# Fitting an antibody Fv to an ArsR-type helix-turn-helix protein

The chemical problem at this site is that nonpolar helix surface lies right beside charges, amides and exposed backbone. A binder has to cover the first while replacing the hydrogen bonds that the polar groups would otherwise make with water. The target is an HTH arsR-type domain-containing protein. All structures and binding outcomes here are computed, and none comes from an assay.

Target: MNDQIIRVTRALNHPIRIQILYYLNDNQKSSVNNLVKQFDVSQPAISRHLRILEEAKLVKSEQVKQERYYSLEDKHVIKILDVLRRHVNEDF

Starting Fv: VH: QVQLQESGPGLVKPSETLSLTCTVSGFSVTSASIHWVRQAPGKGLEWLGVIWPDRDTLYNTPFTSRLTISVDTSKNQFSLKLSSVTAADTAVYYCARMEEVAFAHWGQGTLVTVSS VL: EIVLTQSPDFQSVTPKEKVTITCRASQSVFLFLHWYQQKPDQSPKLLIKHYNILESGIPSRFSGSGSGTDFTLTINSLEAEDAATYYCQQSYGLPRTFGQGTKLEIK

Here is the predicted structure of the unmutated complex.
Amino acid sequence: MNDQIIRVTRALNHPIRIQILYYLNDNQKSSVNNLVKQFDVSQPAISRHLRILEEAKLVKSEQVKQERYYSLEDKHVIKILDVLRRHVNEDF
Amino acid sequence: QVQLQESGPGLVKPSETLSLTCTVSGFSVTSASIHWVRQAPGKGLEWLGVIWPDRDTLYNTPFTSRLTISVDTSKNQFSLKLSSVTAADTAVYYCARMEEVAFAHWGQGTLVTVSS
Amino acid sequence: EIVLTQSPDFQSVTPKEKVTITCRASQSVFLFLHWYQQKPDQSPKLLIKHYNILESGIPSRFSGSGSGTDFTLTINSLEAEDAATYYCQQSYGLPRTFGQGTKLEIK
Repeated sequence: MNDQIIRVTRALNHPIRIQILYYLNDNQKSSVNNLVKQFDVSQPAISRHLRILEEAKLVKSEQVKQERYYSLEDKHVIKILDVLRRHVNEDF
Repeated sequence: QVQLQESGPGLVKPSETLSLTCTVSGFSVTSASIHWVRQAPGKGLEWLGVIWPDRDTLYNTPFTSRLTISVDTSKNQFSLKLSSVTAADTAVYYCARMEEVAFAHWGQGTLVTVSS
Repeated sequence: EIVLTQSPDFQSVTPKEKVTITCRASQSVFLFLHWYQQKPDQSPKLLIKHYNILESGIPSRFSGSGSGTDFTLTINSLEAEDAATYYCQQSYGLPRTFGQGTKLEIK
């Protein structure tokens, strides 16, 4: 349990990876090439980010024809993001 | 250190093609995108388009028929061509690079005046 | 296309006072809103990225806040050198878009 929680928190510890998760929530799924263009980062960099997110079970992939598509693993990912977003935007 | 510098003719006649270059250093043109933004005198910033490392492009809707953005990797240069110009195309033209999806690096800009 | 609407278009302010500039997006841009300062005859300069992260070298009197569709740039204790035009910009969607700008002048 603690190792999996740590893996998730490490996967979230990068602004581009957080942005990918928000983007996938709003767009359902996306290809690697589309994410390269959306985030202005190289394909190896996007692939590395996606691998980190997938290993933490925050995203999943599927092959559709000649392209690999990524989406959020499940609805819990967005709930985690919603709590984090609410926390950082609160007036304390 | 990332640096960007625009250059071009300064004056272009109506109906002709505006042609600019953006010379870059401090990053590889094969691994980063370049965006073009312009600003008419006294007006706001207008995003024109982008070229990605795979040389694909996306142009803002009003410019899809007139705009071409390209790259010459041997010269570390990006290029912008805008055809059939009018006085409405008079502006300062910038090239810019994103870091973490924000425009962290801008060239100094080059003024292009469209006049007879 | 995501439209960004800034308010006010223009503001004349007294030095050392607090200034707020707002930016409203036509749809949520999540964290993907950035603020730029542009002085006459200069390139835009990134002030704040991801709505509230101050860019390196920017004075701490600048701050950003907001969420989703409503964002605010705050300048605490305005300095004379802060006279400029300020733009918000979103990078959630394509095309990238800018707000129309807010010009600040010093009284």

Numbering is sequential along each chain, and residues without a heavy-chain or light-chain label belong to the target. Each round modifies the working design, the best so far, and changes carry forward only where stated.

## CDR-H2 and target K37

Round 1 makes heavy-chain D56->K and light-chain S28->A. The aspartate forms a salt bridge with K37, while the serine grazes R85. After these changes, the binder is predicted to hold the target more loosely than the starting design does. No reliable pose emerges, but repulsion between the two lysines is a plausible cause.

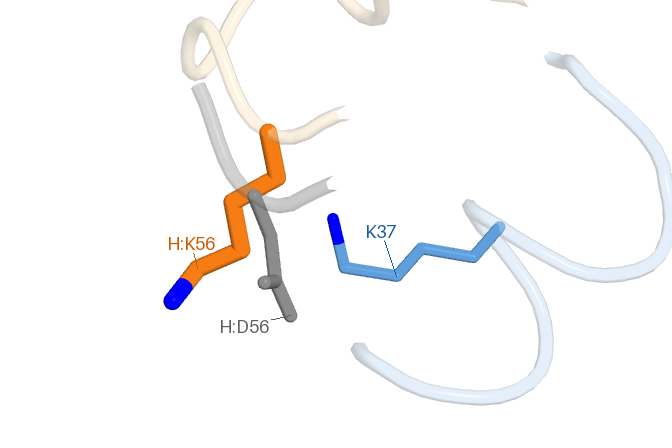
Heavy-chain D56->K beside K37, with the old side chain gray, the new one orange and the target blue. Here and below, any dashes link polar atoms that lie close in one sampled model; the text follows the consensus of the predictions, so the two can differ.

Round 2 makes heavy-chain W52->Y and heavy-chain D56->E. Both old residues lie against K37, and the tryptophan hydrogen-bonds to its backbone and to D40. Engineered into the working design, the pair roughly preserves predicted binding. Tyrosine loses the D40 bond, but the K37 contacts survive, salt bridge included, which probably explains the tolerance.

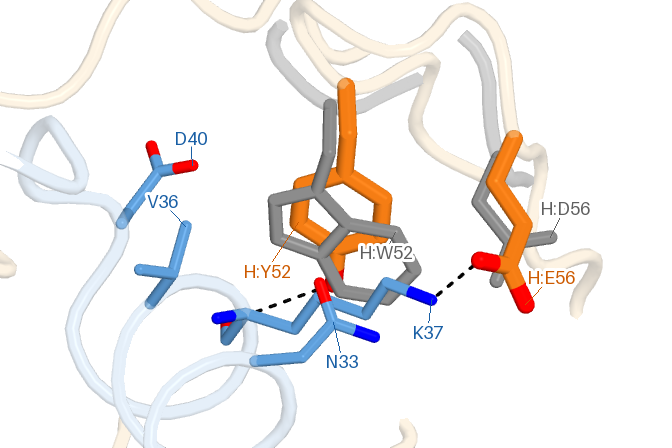
Heavy-chain W52->Y and heavy-chain D56->E near K37 and D40.

## CDR-H3 and the light-chain loops

Round 3 makes heavy-chain V101->S and light-chain F30->Y. The valine skims I16, Q19, Q38 and F39, and the phenylalanine rests on Y22 and R85. Judged against the working design, the pair confers greatly improved predicted binding, and both changes carry forward.

Serine hydrogen-bonds to the F39 backbone, while tyrosine stays on Y22 and bonds to D26. Nearby, D40 gains a salt bridge with light-chain R96 and loses its bond to heavy-chain W52. Each new hydroxyl seems to find a polar partner, though their contributions cannot be separated.

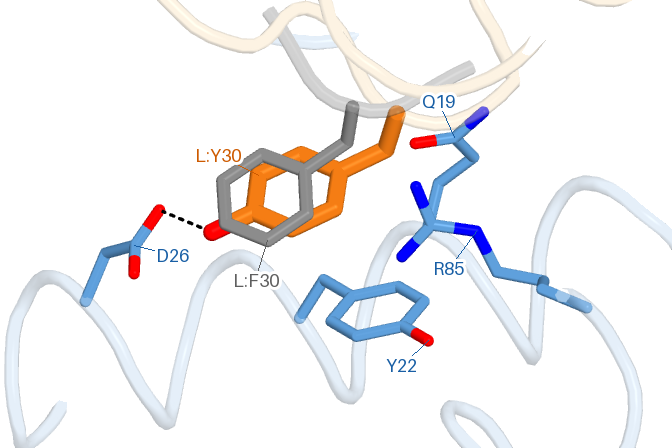
Light-chain F30->Y among Q19, Y22, D26 and R85.

Round 4 makes light-chain L31->I and light-chain Y92->F. The leucine now sits against I18 and Q19, and the tyrosine covers Y23 and hydrogen-bonds to D26. After these changes, the modelled hold is looser than the working design's. Isoleucine finds no stable contact, and phenylalanine keeps only a bond from its backbone to Q38. Altered branching and the missing hydroxyl may both cost something, despite added packing elsewhere.

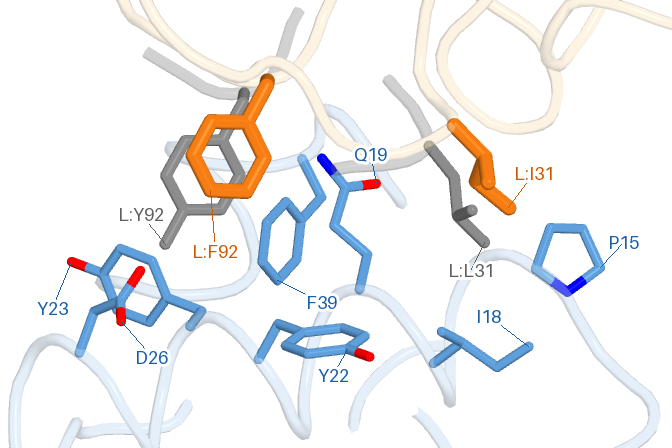
Light-chain L31->I and light-chain Y92->F near I18, Q19, Y23 and D26.

Round 5 makes heavy-chain S101->F and light-chain G93->W. The serine bonds to the F39 backbone, and the glycine just reaches Q38. Built into the working design, the pair loosens predicted binding sharply. The complex cannot be placed with confidence, so crowding by two large rings is only a guess.

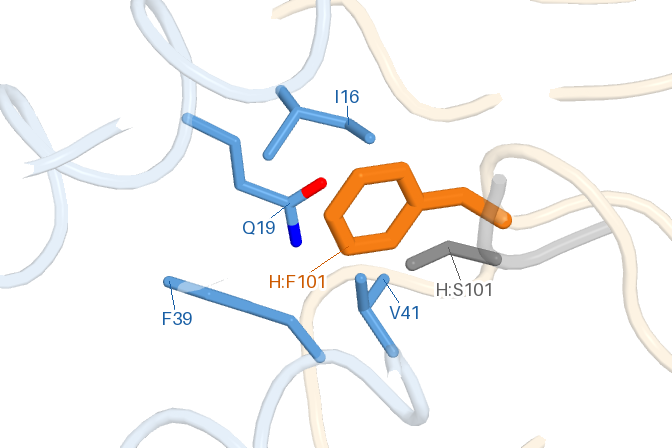
Heavy-chain S101->F near I16, Q19, F39 and V41.

Round 6 makes light-chain F32->A and light-chain R96->K. The phenylalanine contacts I16, Q19 and F39, while the arginine bonds to the K37 and Q38 backbone and pairs with D40. Compared with the working design, these changes confer improved computed binding, and both are kept.

Alanine only brushes Q19, and lysine retains just the Q38 backbone bond. The contacts do not explain the gain, although smaller side chains might let the surfaces settle together more easily.

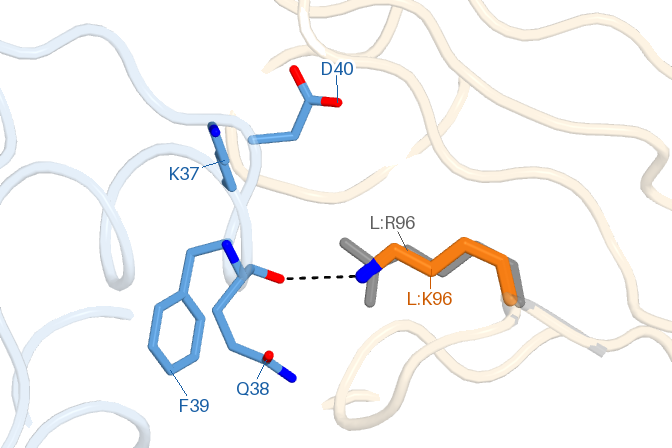
Light-chain R96->K beside K37, Q38, F39 and D40.

Round 7 makes light-chain Y30->N and light-chain S91->G. The tyrosine engages Y22 and D26, and the serine now grazes Q38. After these changes, the binder is expected to hold on far more loosely than the working design. Asparagine touches Y22 but misses D26, and heavy-chain S101 loses its F39 bond, though light-chain H50 gains one to Q19. Shorter reach and a loop made more flexible by glycine could both contribute.

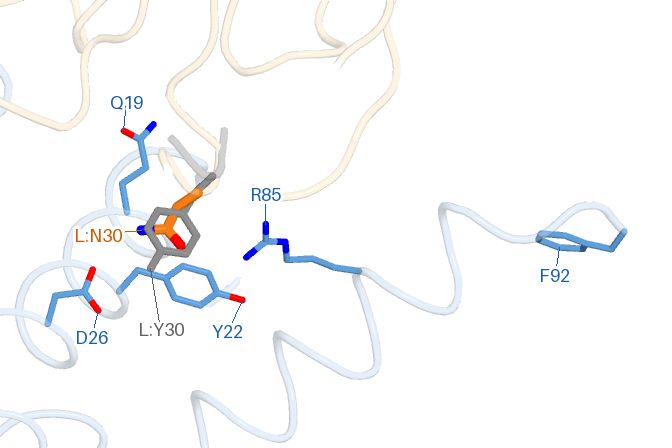
Light-chain Y30->N near Y22, D26 and R85.

Round 8 makes heavy-chain S101->M and light-chain Y30->Q, replacing hydrogen-bond partners of the F39 backbone and D26, respectively. Introduced into the working design, the pair loosens modelled binding. Methionine trades the backbone bond for packing against I16, Q19 and F39. Glutamine touches Y22 and bonds to D26 and R85, so reaching D26 apparently cannot make up for losing the serine and the ring together.

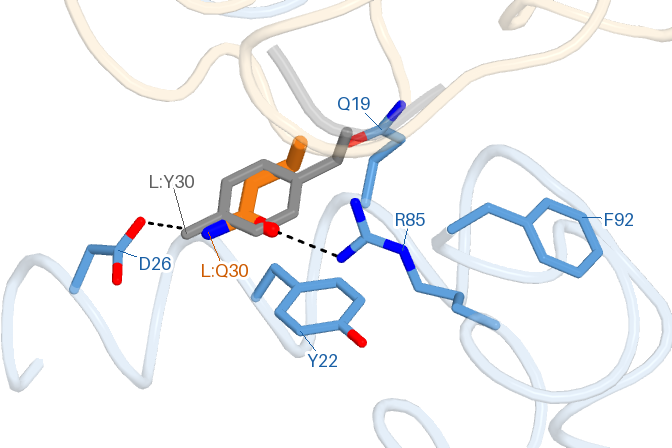
Light-chain Y30->Q near Y22, D26 and R85.

Round 9 makes light-chain A32->Q and light-chain K96->L. The alanine hardly meets Q19, and the lysine bonds to the Q38 backbone. Judged against the working design, the pair confers much diminished predicted binding. Glutamine bonds to Q19 and contacts F39, but leucine has no lasting contact. Leaving the Q38 backbone without this partner may outweigh those additions.

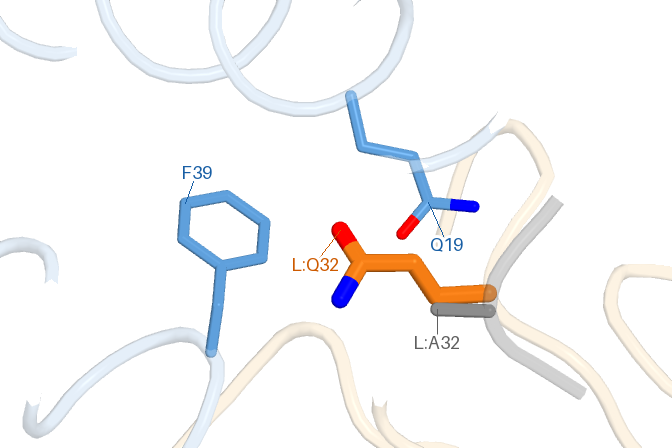
Light-chain A32->Q beside Q19 and F39.

## The D40 loop and the Y22 helix

Round 10 makes heavy-chain M98->Y and light-chain Y92->H. The methionine lies against D40, and the old tyrosine engages Y23 and D26. After these changes, the predicted grip is far looser than the working design's. The new tyrosine still meets D40, but histidine offers only a bond from its backbone to Q38. The lost helix contacts are a likely cause, as in round 4, though added bulk near D40 may matter.

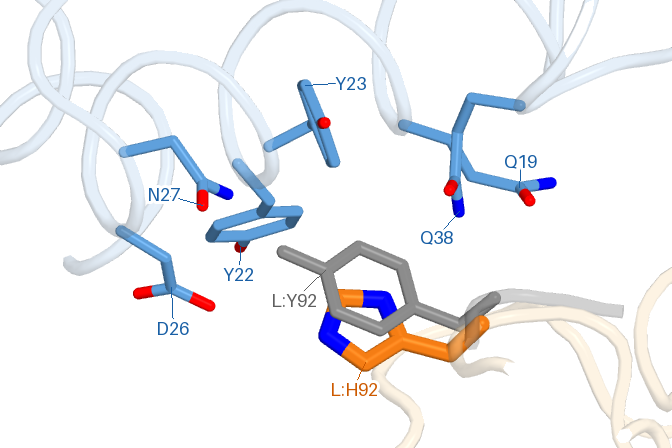
Light-chain Y92->H near Y23, D26 and Q38.

Round 11 makes heavy-chain W52->N and light-chain Y30->I, replacing one ring on K37 and another on Y22 and D26. Engineered into the working design, the pair greatly loosens computed binding. There is no trustworthy pose to inspect, but both replacements offer less surface, and isoleucine's side chain cannot hydrogen-bond to D26.

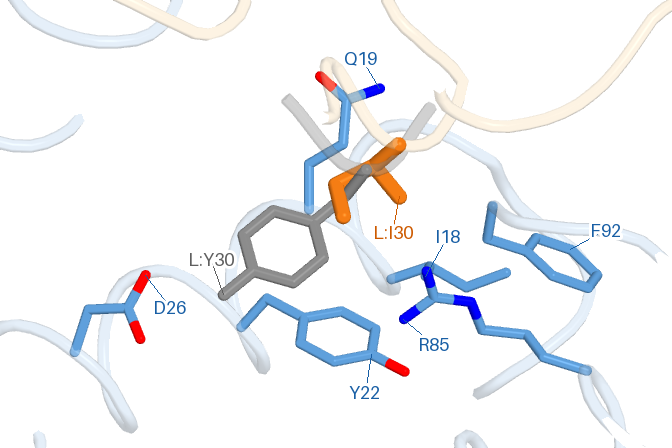
Light-chain Y30->I near Y22, D26 and R85.

Round 12 makes heavy-chain E100->Y and heavy-chain S101->L. The glutamate skims H14, I16 and V41, and the serine bonds to the F39 backbone. Relative to the working design, the pair confers much weaker predicted binding. Tyrosine merely brushes I16, leucine rests on I16 and F39, and light-chain K96 loses its Q38 bond. Nonpolar contact seems a poor exchange for bonds to the target's backbone.

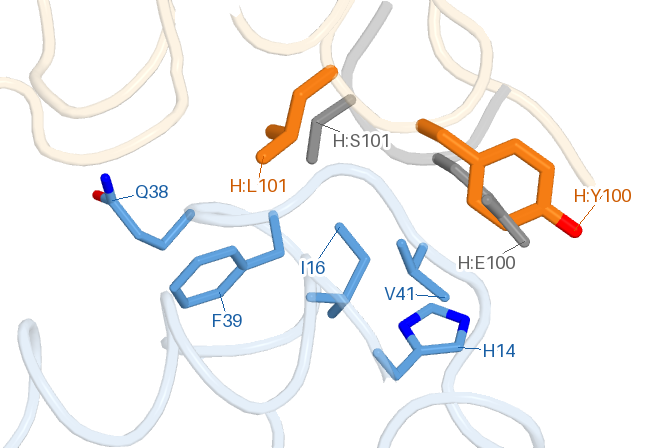
Heavy-chain E100->Y and heavy-chain S101->L near H14, I16, F39 and V41.

Round 13 makes heavy-chain S101->W and light-chain Y92->L. The serine holds the F39 backbone, and the tyrosine meets Y23 and D26. After these changes, the binder is predicted to hold on much more loosely than the working design. Tryptophan covers I16, Q19 and F39 and bonds to the Q38 backbone, while leucine loses Y23 and D26. Bulk in CDR-H3, the missing tyrosine or both could be responsible.

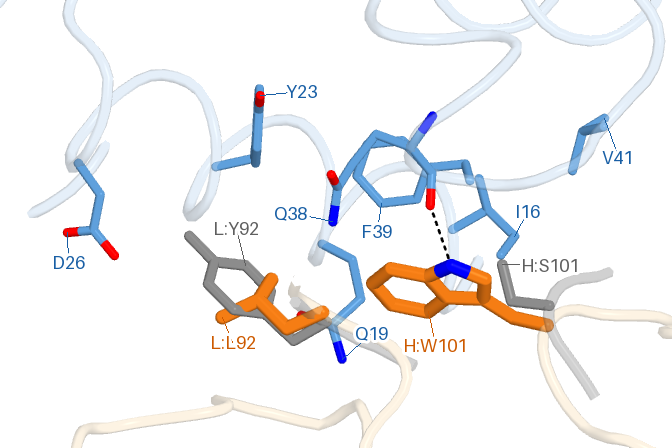
Heavy-chain S101->W and light-chain Y92->L near I16, Y23, D26, Q38 and F39.

Round 14 makes heavy-chain S33->D and light-chain V29->W. The serine hydrogen-bonds to D40, and the valine scarcely reaches Q19. Placed in the working design, the pair loosens predicted binding severely. No dependable pose results. Aspartate would plausibly repel D40, and tryptophan might distort CDR-L1.

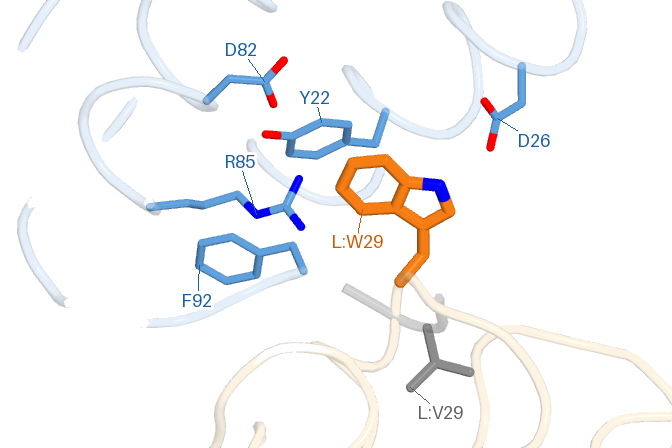
Light-chain V29->W with Y22, D26, D82 and R85.

## Around target P15, Q19 and Q38

Round 15 makes heavy-chain M98->H and light-chain H50->W, where the old residues rest on D40 and P15, respectively. Judged against the working design, the pair confers essentially no change in predicted binding and is not kept. The new histidine adds a bond to the D40 backbone, and tryptophan extends across I16, Q19 and F39. These extra contacts bring no evident benefit, perhaps because desolvation or strain offsets them.

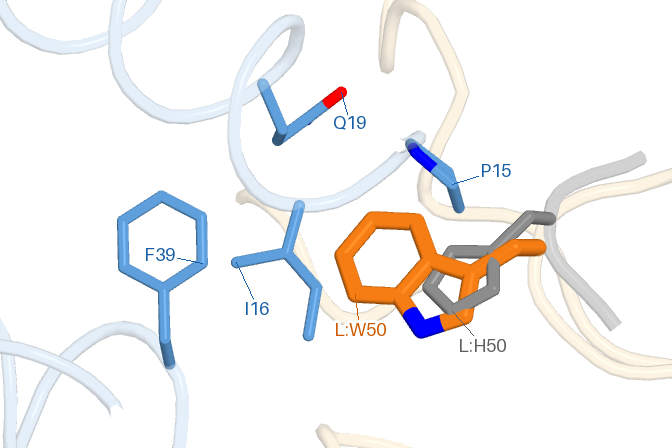
Light-chain H50->W beside P15, I16, Q19 and F39.

Round 16 makes light-chain A32->Y and light-chain K96->T. The alanine grazes Q19, and the lysine bonds to the Q38 backbone. After these changes, the modelled hold is far looser than the working design's. Tyrosine bonds to the P15 and Q19 backbone, but threonine makes no steady contact and light-chain L31 leaves I18. As in round 9, replacing the alanine with something larger and losing the Q38 bond are both suspects.

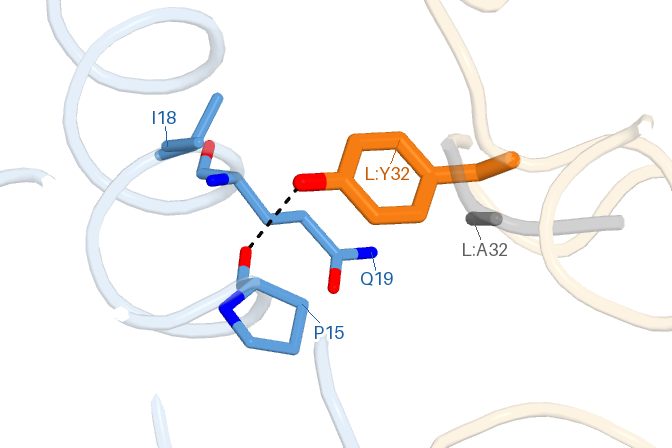
Light-chain A32->Y near P15, I18 and Q19.

Round 17 makes heavy-chain W52->Y and light-chain K96->Y. The tryptophan lies on K37, and the lysine bonds to the Q38 backbone. Engineered into the working design, the pair roughly preserves predicted binding and is not kept. The heavy-chain tyrosine covers K37 and bonds to its backbone, while the light-chain tyrosine maintains the Q38 bond. That suggests the bond matters more than lysine's charge.

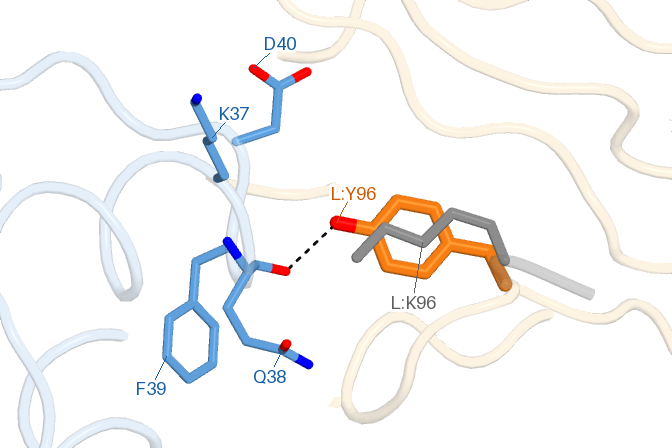
Light-chain K96->Y beside K37, Q38, F39 and D40.

## The whole interface

The best design comes from round 6 and carries heavy-chain V101->S, light-chain F30->Y, light-chain F32->A and light-chain R96->K. It is predicted to bind far better than the start, with moderate confidence in the modelled interface.

Final Fv: VH: QVQLQESGPGLVKPSETLSLTCTVSGFSVTSASIHWVRQAPGKGLEWLGVIWPDRDTLYNTPFTSRLTISVDTSKNQFSLKLSSVTAADTAVYYCARMEESAFAHWGQGTLVTVSS VL: EIVLTQSPDFQSVTPKEKVTITCRASQSVYLALHWYQQKPDQSPKLLIKHYNILESGIPSRFSGSGSGTDFTLTINSLEAEDAATYYCQQSYGLPKTFGQGTKLEIK

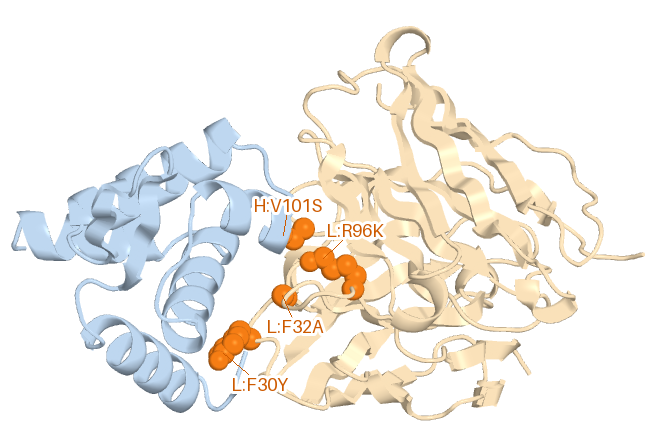
The final complex, with the target pale blue, the binder pale orange and side chains that differ from the start as orange spheres.

On the helix, the predictions favor light-chain Y30 and light-chain Y92, whose rings cover Y22 and Y23 while their hydroxyls reach D26. Light-chain L31 adds nonpolar contact with I18. Along the Q38 and F39 backbone, they favor a small hydroxyl at heavy-chain 101 and a long hydrogen-bond donor, such as lysine or tyrosine, at light-chain 96, alongside a small residue at light-chain 32.

The target's charges call for complementary neighbors. Heavy-chain S33 and heavy-chain H35 hydrogen-bond to D40, while K37 meets acids at heavy-chain 54 and 56 and an aromatic ring at heavy-chain 52.

Because the changes come in pairs, these preferences are inferences. The predictions argue against like charges facing K37 or D40, bulk at heavy-chain 101, and giving up the hydrogen bonds to D26 or the target's backbone for extra packing.